How can a binder cover a surface that mixes oily side chains with charged ones? This largely helical site on RNA polymerase subunit sigma-24 from Chlorobiaceae poses that problem: burying hydrophobic groups generally helps, while taking charges out of water has a cost. The binder is a nanobody, numbered sequentially rather than by an antibody scheme. All structures and outcomes here come from computation, and none was measured experimentally.

Target: MMRISKTPFDILDDIYSLAYWMTGSARASEELVRDTYRKTEAQSEETELLKRFRNIYVDRYGQHAELTLLEQENGKSSAELHEMKNRAADVKLAVLLAAITGMKHRQISDILGKPVETVRTWLFWGRKALVLDGPLKASA

Starting nanobody: QLQLVESGGGLVQAGGSLRLSCTASGSVSAMGWFRQGPGKEREFVAVIIVENDVTYYVDSVKGRFTISRDNAKNTLYLQMNSLKSEDTAVYYCAAGNLRSGGKRYWGKGTRVTVSS

Co-folded model of the target and the binder:
């Protein structure tokens, strides 16, 4: 399938994949996807659906993620590392959005509500800090 | 395995109407239509999301085509009005569900020919 012809079916599948990588649970993933679409009242673009998904996820599960490598302060300020730890789910989601959906930094910035430079920093360090398999190993 | 059976294709003059049907053998999260015209790649036409009944259409059919679903019959419809010669294609019913991990199920297709 050509990437530029992304369909609503593809978007549904991508949101499920994001949910599964975030939760590790088929049941939790189905619930997140259903809730994302239940709260959508009109035809929505992919970015708007992803914003809603992110908000539902963070509201339900908080900002927990495994970022043990971030305790190393190589080349980063203490304030930047502190923010990444406090926003660990968003850091993980940034990495997954890039890997699974192919979104660029500006689209991820829009979805997460963070400056593009923050997203760039999170992708650089998040890729190093997360244990990634398969499609998540694709570089930016 | 999920099976999809289409019907309703045929020959129609430009400006005419047709109604396509597709019945699914099991549970779905989304159902929709794709089409493949002569010498073209398969393209998205319309989908309905089962959870919220929200519909999506490709721009070229907006205002002319209406997708709908009868939950009791597990049947998808595509009402095609104001048909144009460029609507000539094989129309494929498509469905997906959350448990399929991105696998999309396809019908065998039904042919629509719009004569000028």
């Amino acid at each position: 399938m050509m990437r530029i012809s992304k369909t609503p079916f593809d978007i549904l599948d991508d949101i499920y994949s994001l949910a599964y990588w975030m939760t590790g649970s088929a049941r939790a993933s189905e619930e997140l996807v259903r809730d994302t679409y239940r709260k959508t009242e009109a035809q929505s673009e992919e970015t708007e659906l992803l914003k809603r998904f992110r908000n539902i996820y963070v509201d339900r599960y908080g900002q927990h993620a495994e970022l043990t490598l971030l305790e190393q302060e190589n080349g980063k300020s203490s304030a930047e590392l502190h923010e990444m730890k406090n926003r660990a789910a968003d850091v993980k989601l940034a990495v997954l959005l890039a890997a699974i959906t192919g979104m660029k930094h500006r689209q991820i910035s829009d979805i997460l509500g963070k400056p593009v430079e923050t997203v760039r920093t999170w992708l650089f360090w998040g890729r190093k800090a997360l244990v990634l398999d398969g499609p998540l190993k694709a570089s930016a | 395995q999920l099976q999809l059976v289409e019907s309703g294709g045929g020959l129609v003059q430009a400006g005419g109407s047709l109604r396509l049907s597709c019945t699914a053998s099991g549970s779905v999260s989304a159902m929709g239509w794709f089409r493949q015209g002569p010498g073209k790649e398969r393209e998205f036409v319309a989908v309905i999301i089962v959870e919220n009944d929200v519909t999506y259409y490709v721009d070229s059919v907006k205002g002319r085509f209406t997708i709908s679903r009868d939950n009791a019959k597990n049947t998808l419809y595509l009402q095609m009005n104001s048909l144009k010669s460029e609507d000539t294609a094989v129309y494929y019913c498509a469905a997906g569900n959350l448990r399929s991990g991105g696998k999309r199920y396809w019908g065998k297709g039904t042919r629509v020919t719009v004569s000028s």

Each trial is compared with the parent, the best design so far, and only favored mutations are carried forward.

## Trial 1

Q: What does Y56H/G102N do, just beyond CDR2 and within CDR3?

A: It is a predicted loss. His56 keeps tyrosine's contact with target Pro8 but loses target Gln43. Asn102 reaches target Leu12 and hydrogen-bonds to target Asp13, which glycine only grazed. Neither mutation's effect is isolated.

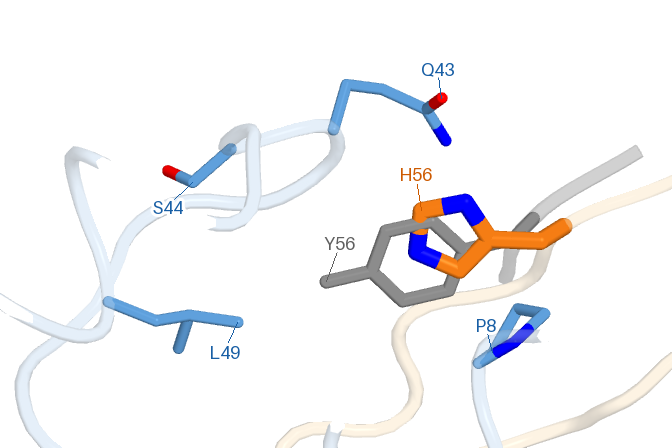
Y56H near target Pro8 and Gln43, with the old side chain gray, the new one orange and target residues blue. These views use one predicted model apiece and draw its polar contacts as dashes; the text counts only contacts that most of the models share.

## Trial 2

Q: How does I49K/Y56N fare around CDR2?

A: The calculation strongly disfavors it and finds no reliable pose. In the parent, Ile49 rests against target Tyr37, and Tyr56 against target Pro8 and Gln43. Polar replacements probably suit this packing poorly, though either could be responsible.

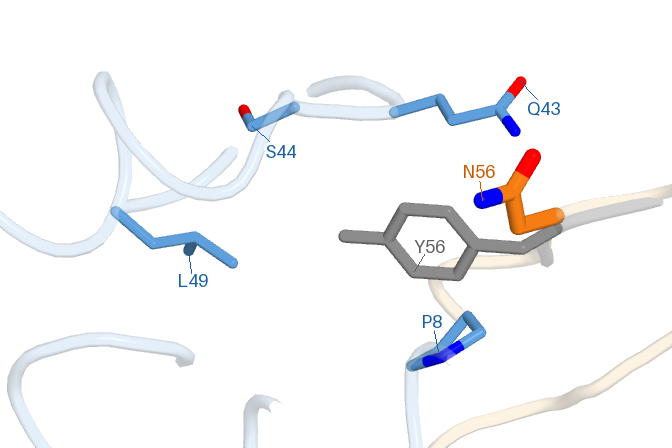
Y56N overlaid on the parent's pose, near target Pro8 and Gln43.

## Trial 3

Q: What follows from L98E/R104V in CDR3?

A: A large predicted loss follows, leaving the binder's placement uncertain. The parent's Leu98 touches target Leu12, Glu30 and Val33, while its Arg104 touches target Phe9 and forms salt bridges with target Asp10 and Asp13. Adding an acid while removing a base plausibly mismatches this acidic region.

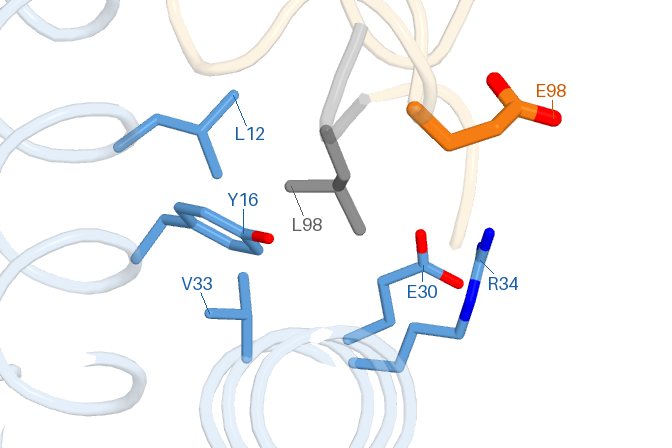
L98E overlaid on the parent's pose, near target Leu12, Glu30 and Val33.

## Trial 4

Q: What happens with R99H in CDR3?

A: The prediction hardly moves. Arginine's salt bridge to target Glu30 becomes a glancing contact, suggesting that it is dispensable. Elsewhere, binder Tyr56 gains a hydrogen bond to the backbone of target Ser44, and binder Asn52 loses its packing against target Tyr37.

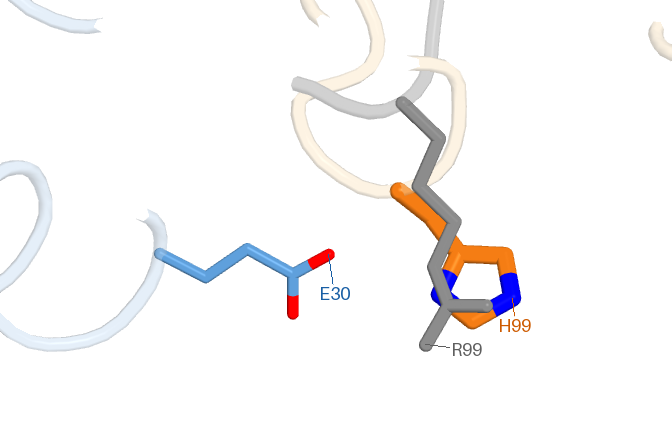
R99H beside target Glu30.

## Trial 5

Q: And R104H, later in that loop?

A: It comes out about level with the parent. Histidine gives up the salt bridges to target Asp10 and Asp13, but hydrogen-bonds to the latter and still touches target Phe9, which may be enough.

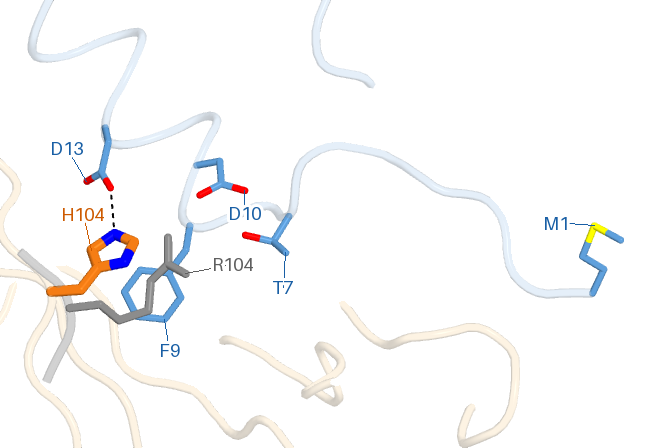
R104H near target Phe9, Asp10 and Asp13.

## Trial 6

Q: What does A94W do at the base of CDR3?

A: It is heavily disfavored by the calculation, and no dependable pose emerges. Binder Ala94 lies directly against target Phe9, so tryptophan probably takes space that the target's ring needs.

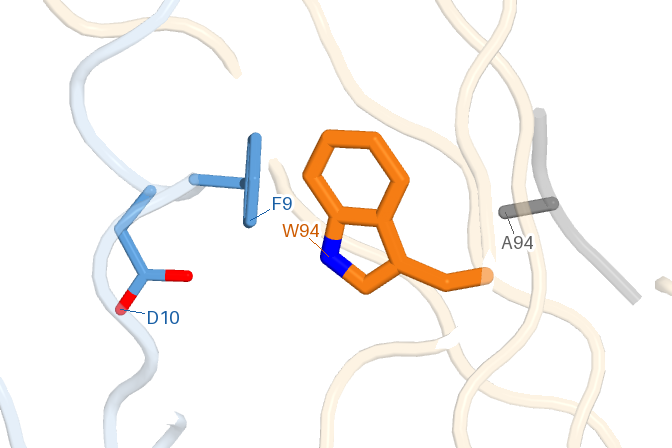
A94W near target Phe9 and Asp10.

## Trial 7

Q: What if Y56F removes a single hydroxyl?

A: The predicted loss is large, with no trustworthy placement. Phenylalanine keeps the ring that meets target Pro8 and Gln43, so tyrosine's polar tip appears to matter. The parent's contacts include no hydrogen bond from it and leave the size of the effect unexplained.

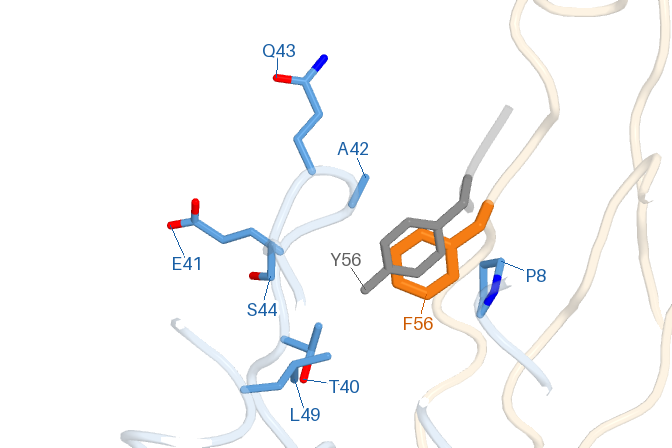
Y56F near target Pro8, Gln43 and Ser44.

## Trial 8

Q: How does E51I in CDR2 compare?

A: It is a predicted gain and becomes the parent. Glutamate touched target Arg34 and Arg38, forming a salt bridge with the former. Isoleucine simply leans on target Arg34. Nonpolar contact may be worth more here than an ion pair that must shed water.

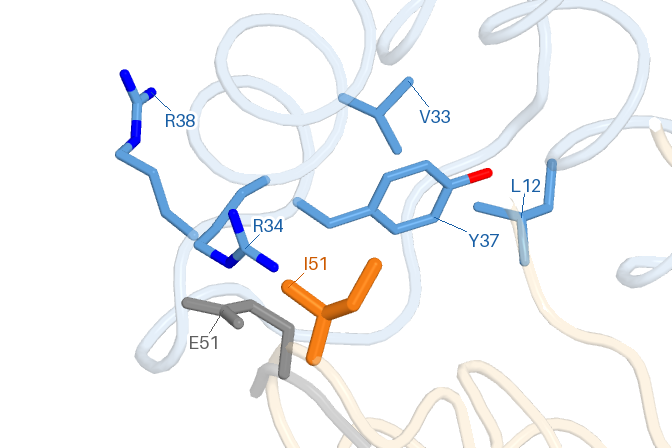
E51I near target Arg34, Tyr37 and Arg38.

## Trial 9

Q: What does shortening a side chain with R99A do?

A: The calculation is essentially indifferent. Alanine loses the salt bridge to target Glu30 and makes no lasting contact, again suggesting that this pair adds little.

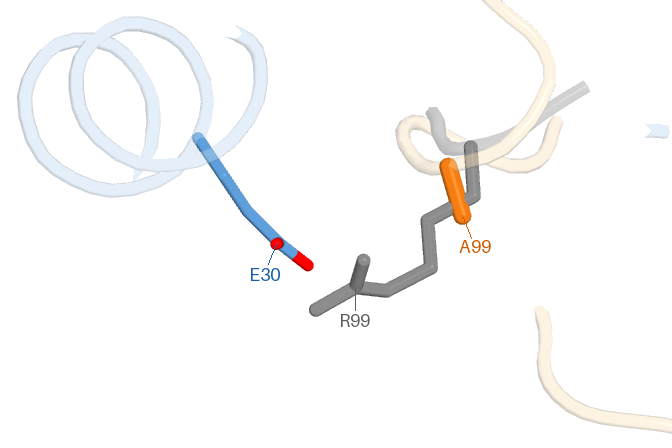
R99A beside target Glu30.

## Trial 10

Q: What about the adjacent mutations L98I/R99N?

A: No clear change is predicted. Ile98 keeps leucine's contacts with target Leu12, Tyr16 and Val33 and adds target Glu30. Asn99 replaces the salt bridge to that glutamate with a hydrogen bond and touches target Tyr16, while binder Val54 reaches target Glu41. Extra contacts need not improve a design.

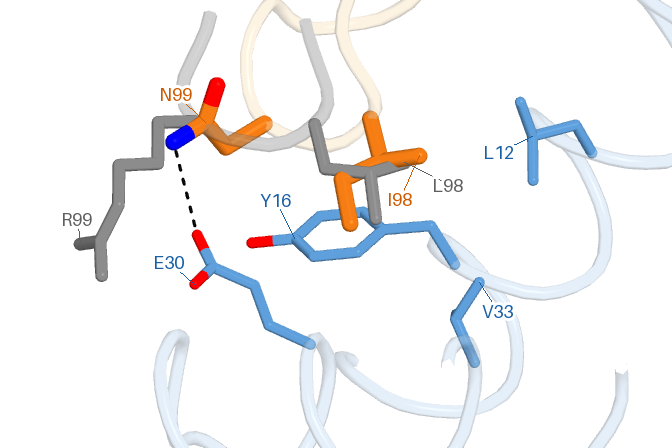
L98I/R99N near target Leu12, Tyr16, Glu30 and Val33.

## Trial 11

Q: How does R99K, which keeps the charge, fare?

A: It roughly ties with the parent. Lysine stays against target Glu30 without arginine's salt bridge, consistent with the other replacements at this position.

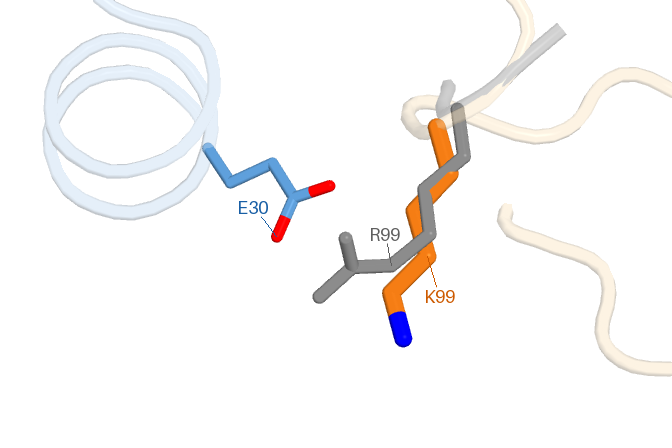
R99K beside target Glu30.

## Trial 12

Q: What does G32M do, just after CDR1?

A: The calculation disfavors it. Methionine presses against target Phe9, which glycine scarcely reached, but binder Phe34 and Val47 lose that ring. Binder Arg104 also loses its salt bridge to target Asp13. The added bulk seems to crowd the ring's pocket.

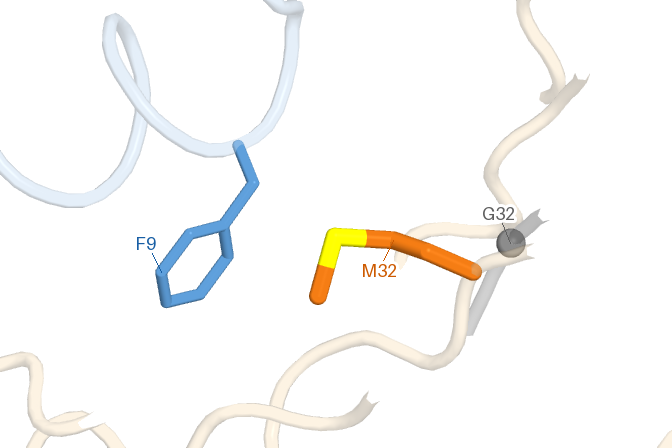
G32M beside target Phe9.

## Trial 13

Q: What comes of introducing a ring with L98F?

A: The result is a predicted loss. Phenylalanine meets target Leu12, Tyr16 and Val33 just as leucine does, so the contacts offer no explanation. A flat ring may fit less well than a branched chain.

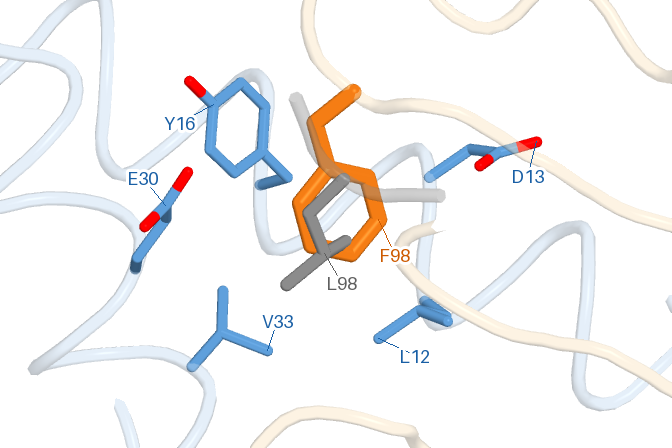
L98F near target Leu12, Tyr16 and Val33.

## Trial 14

Q: How does G32S compare with the parent?

A: It is disfavored by the calculation. Serine makes fuller contact with target Phe9 than glycine does, while binder Phe34 loses its own. Even a small side chain apparently intrudes here.

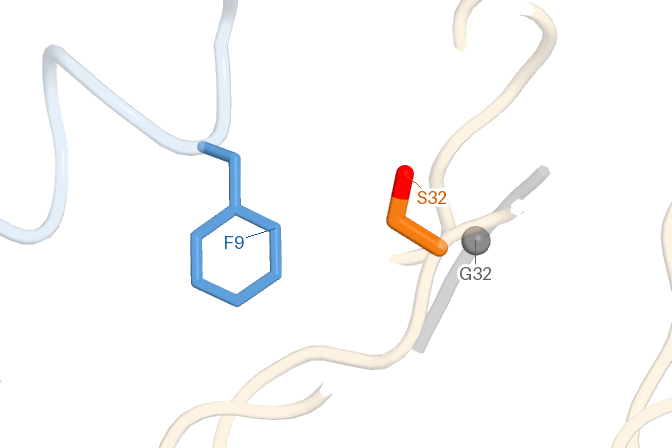
G32S beside target Phe9.

## Trial 15

Q: What happens when M31D/Y56D adds two acids?

A: A loss is predicted, and the pose shifts. Binder position 31 still only skims target Phe9, while Asp56 keeps target Pro8 but loses target Gln43. Binder Ala30 leaves target Phe9 as binder Phe44 reaches it. Binder Leu98 leaves target Leu12 and Val33, and binder Ile49 picks up the former. Either mutation could drive the rearrangement.

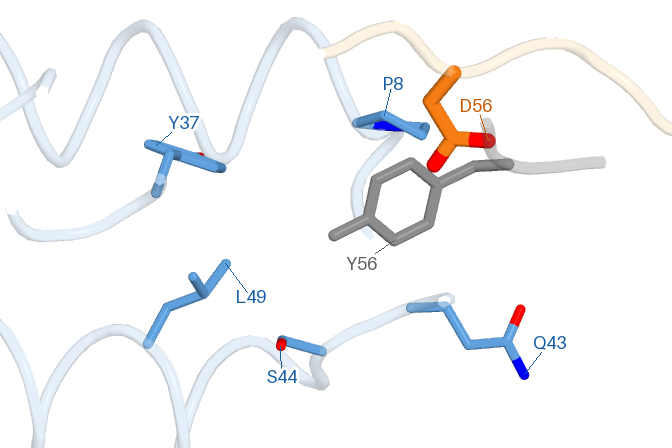
Y56D near target Pro8, Tyr37 and Gln43.

## Trial 16

Q: What does G96I do in CDR3?

A: The calculation favors it, and it joins E51I in the parent. Where glycine only brushed target Phe9, isoleucine sits against that ring and target Leu12, probably filling spare hydrophobic space. Binder Leu98 cedes its contact with target Leu12, and binder Ile51 gains target Arg38.

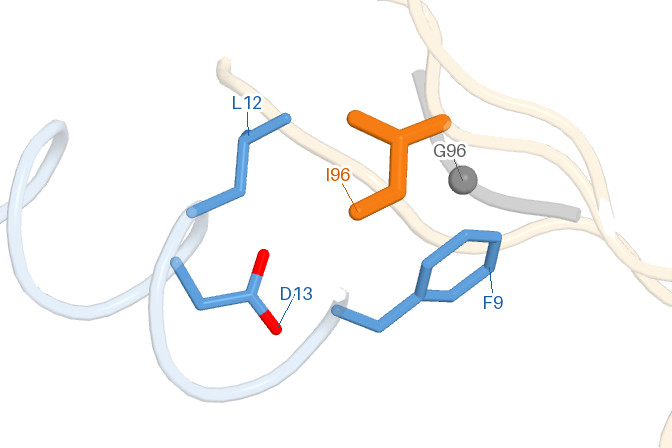
G96I near target Phe9, Leu12 and Asp13.

## Trial 17

Q: How does N52A/N97E, spanning CDR2 and CDR3, fare?

A: It brings a predicted gain and is kept. Asn52 lay against target Tyr37 and hydrogen-bonded to the backbone of target Tyr37 and Thr40. Ala52 instead touches target Arg34 and uses its own backbone to hydrogen-bond with target Arg38. Binder Ile51 moves from target Arg34, Tyr37 and Arg38 to target Val33, while binder Ile49 gains target Leu12 and binder Val54 gains target Tyr37. This repacking may explain the gain. Position 97 has no persistent contact before or after, but its contribution cannot be excluded.

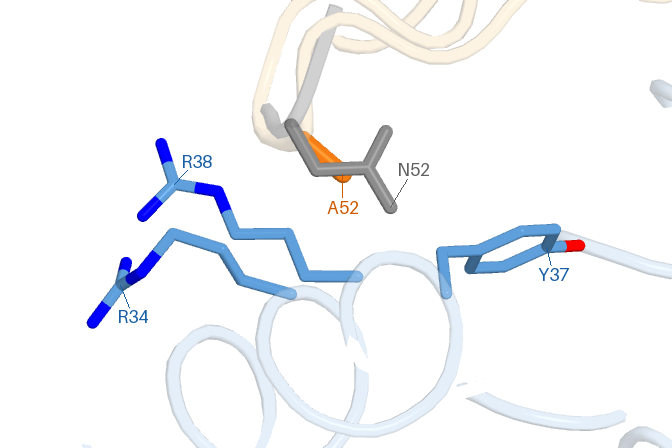
N52A near target Arg34, Tyr37 and Arg38, with the previous binder overlaid on the new pose.

## The resulting design

The best design carries E51I/N52A/G96I/N97E, a large predicted gain over the start.

Final nanobody: QLQLVESGGGLVQAGGSLRLSCTASGSVSAMGWFRQGPGKEREFVAVIIVIADVTYYVDSVKGRFTISRDNAKNTLYLQMNSLKSEDTAVYYCAAIELRSGGKRYWGKGTRVTVSS

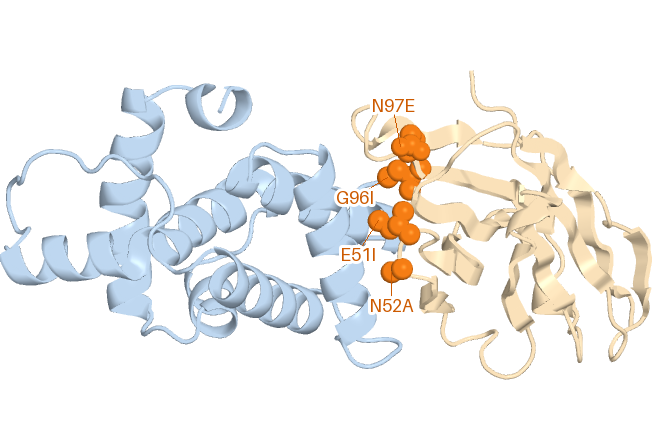
The final complex, with the target pale blue, the binder pale orange and side chains that differ from the start as orange spheres.

## What this target wants

The predictions favor a hydrophobic pocket around target Phe9, lined by binder Ala30, Phe34, Val47, Ala94 and Ile96. Where the bulk goes matters: isoleucine helps at 96, whereas glycine at 32 and alanine at 94 outperform the larger residues tried.

Beside target Pro8 and Gln43, they favor binder Tyr56. Every variant replacing it fares worse, though only phenylalanine is tested alone. Along the target helix from Val33 to Arg38, the preferred CDR2 presents nonpolar Ile49, Ile51, Ala52 and Val54. Binder position 98 suits a branched aliphatic chain better than phenylalanine.

Individual salt bridges appear less important, since binder position 99 accepts varied side chains and 104 accepts histidine. The predictions chiefly argue against crowding target Phe9, replacing binder Tyr56, and combinations that put charges at binder packing positions 49, 56 or 98.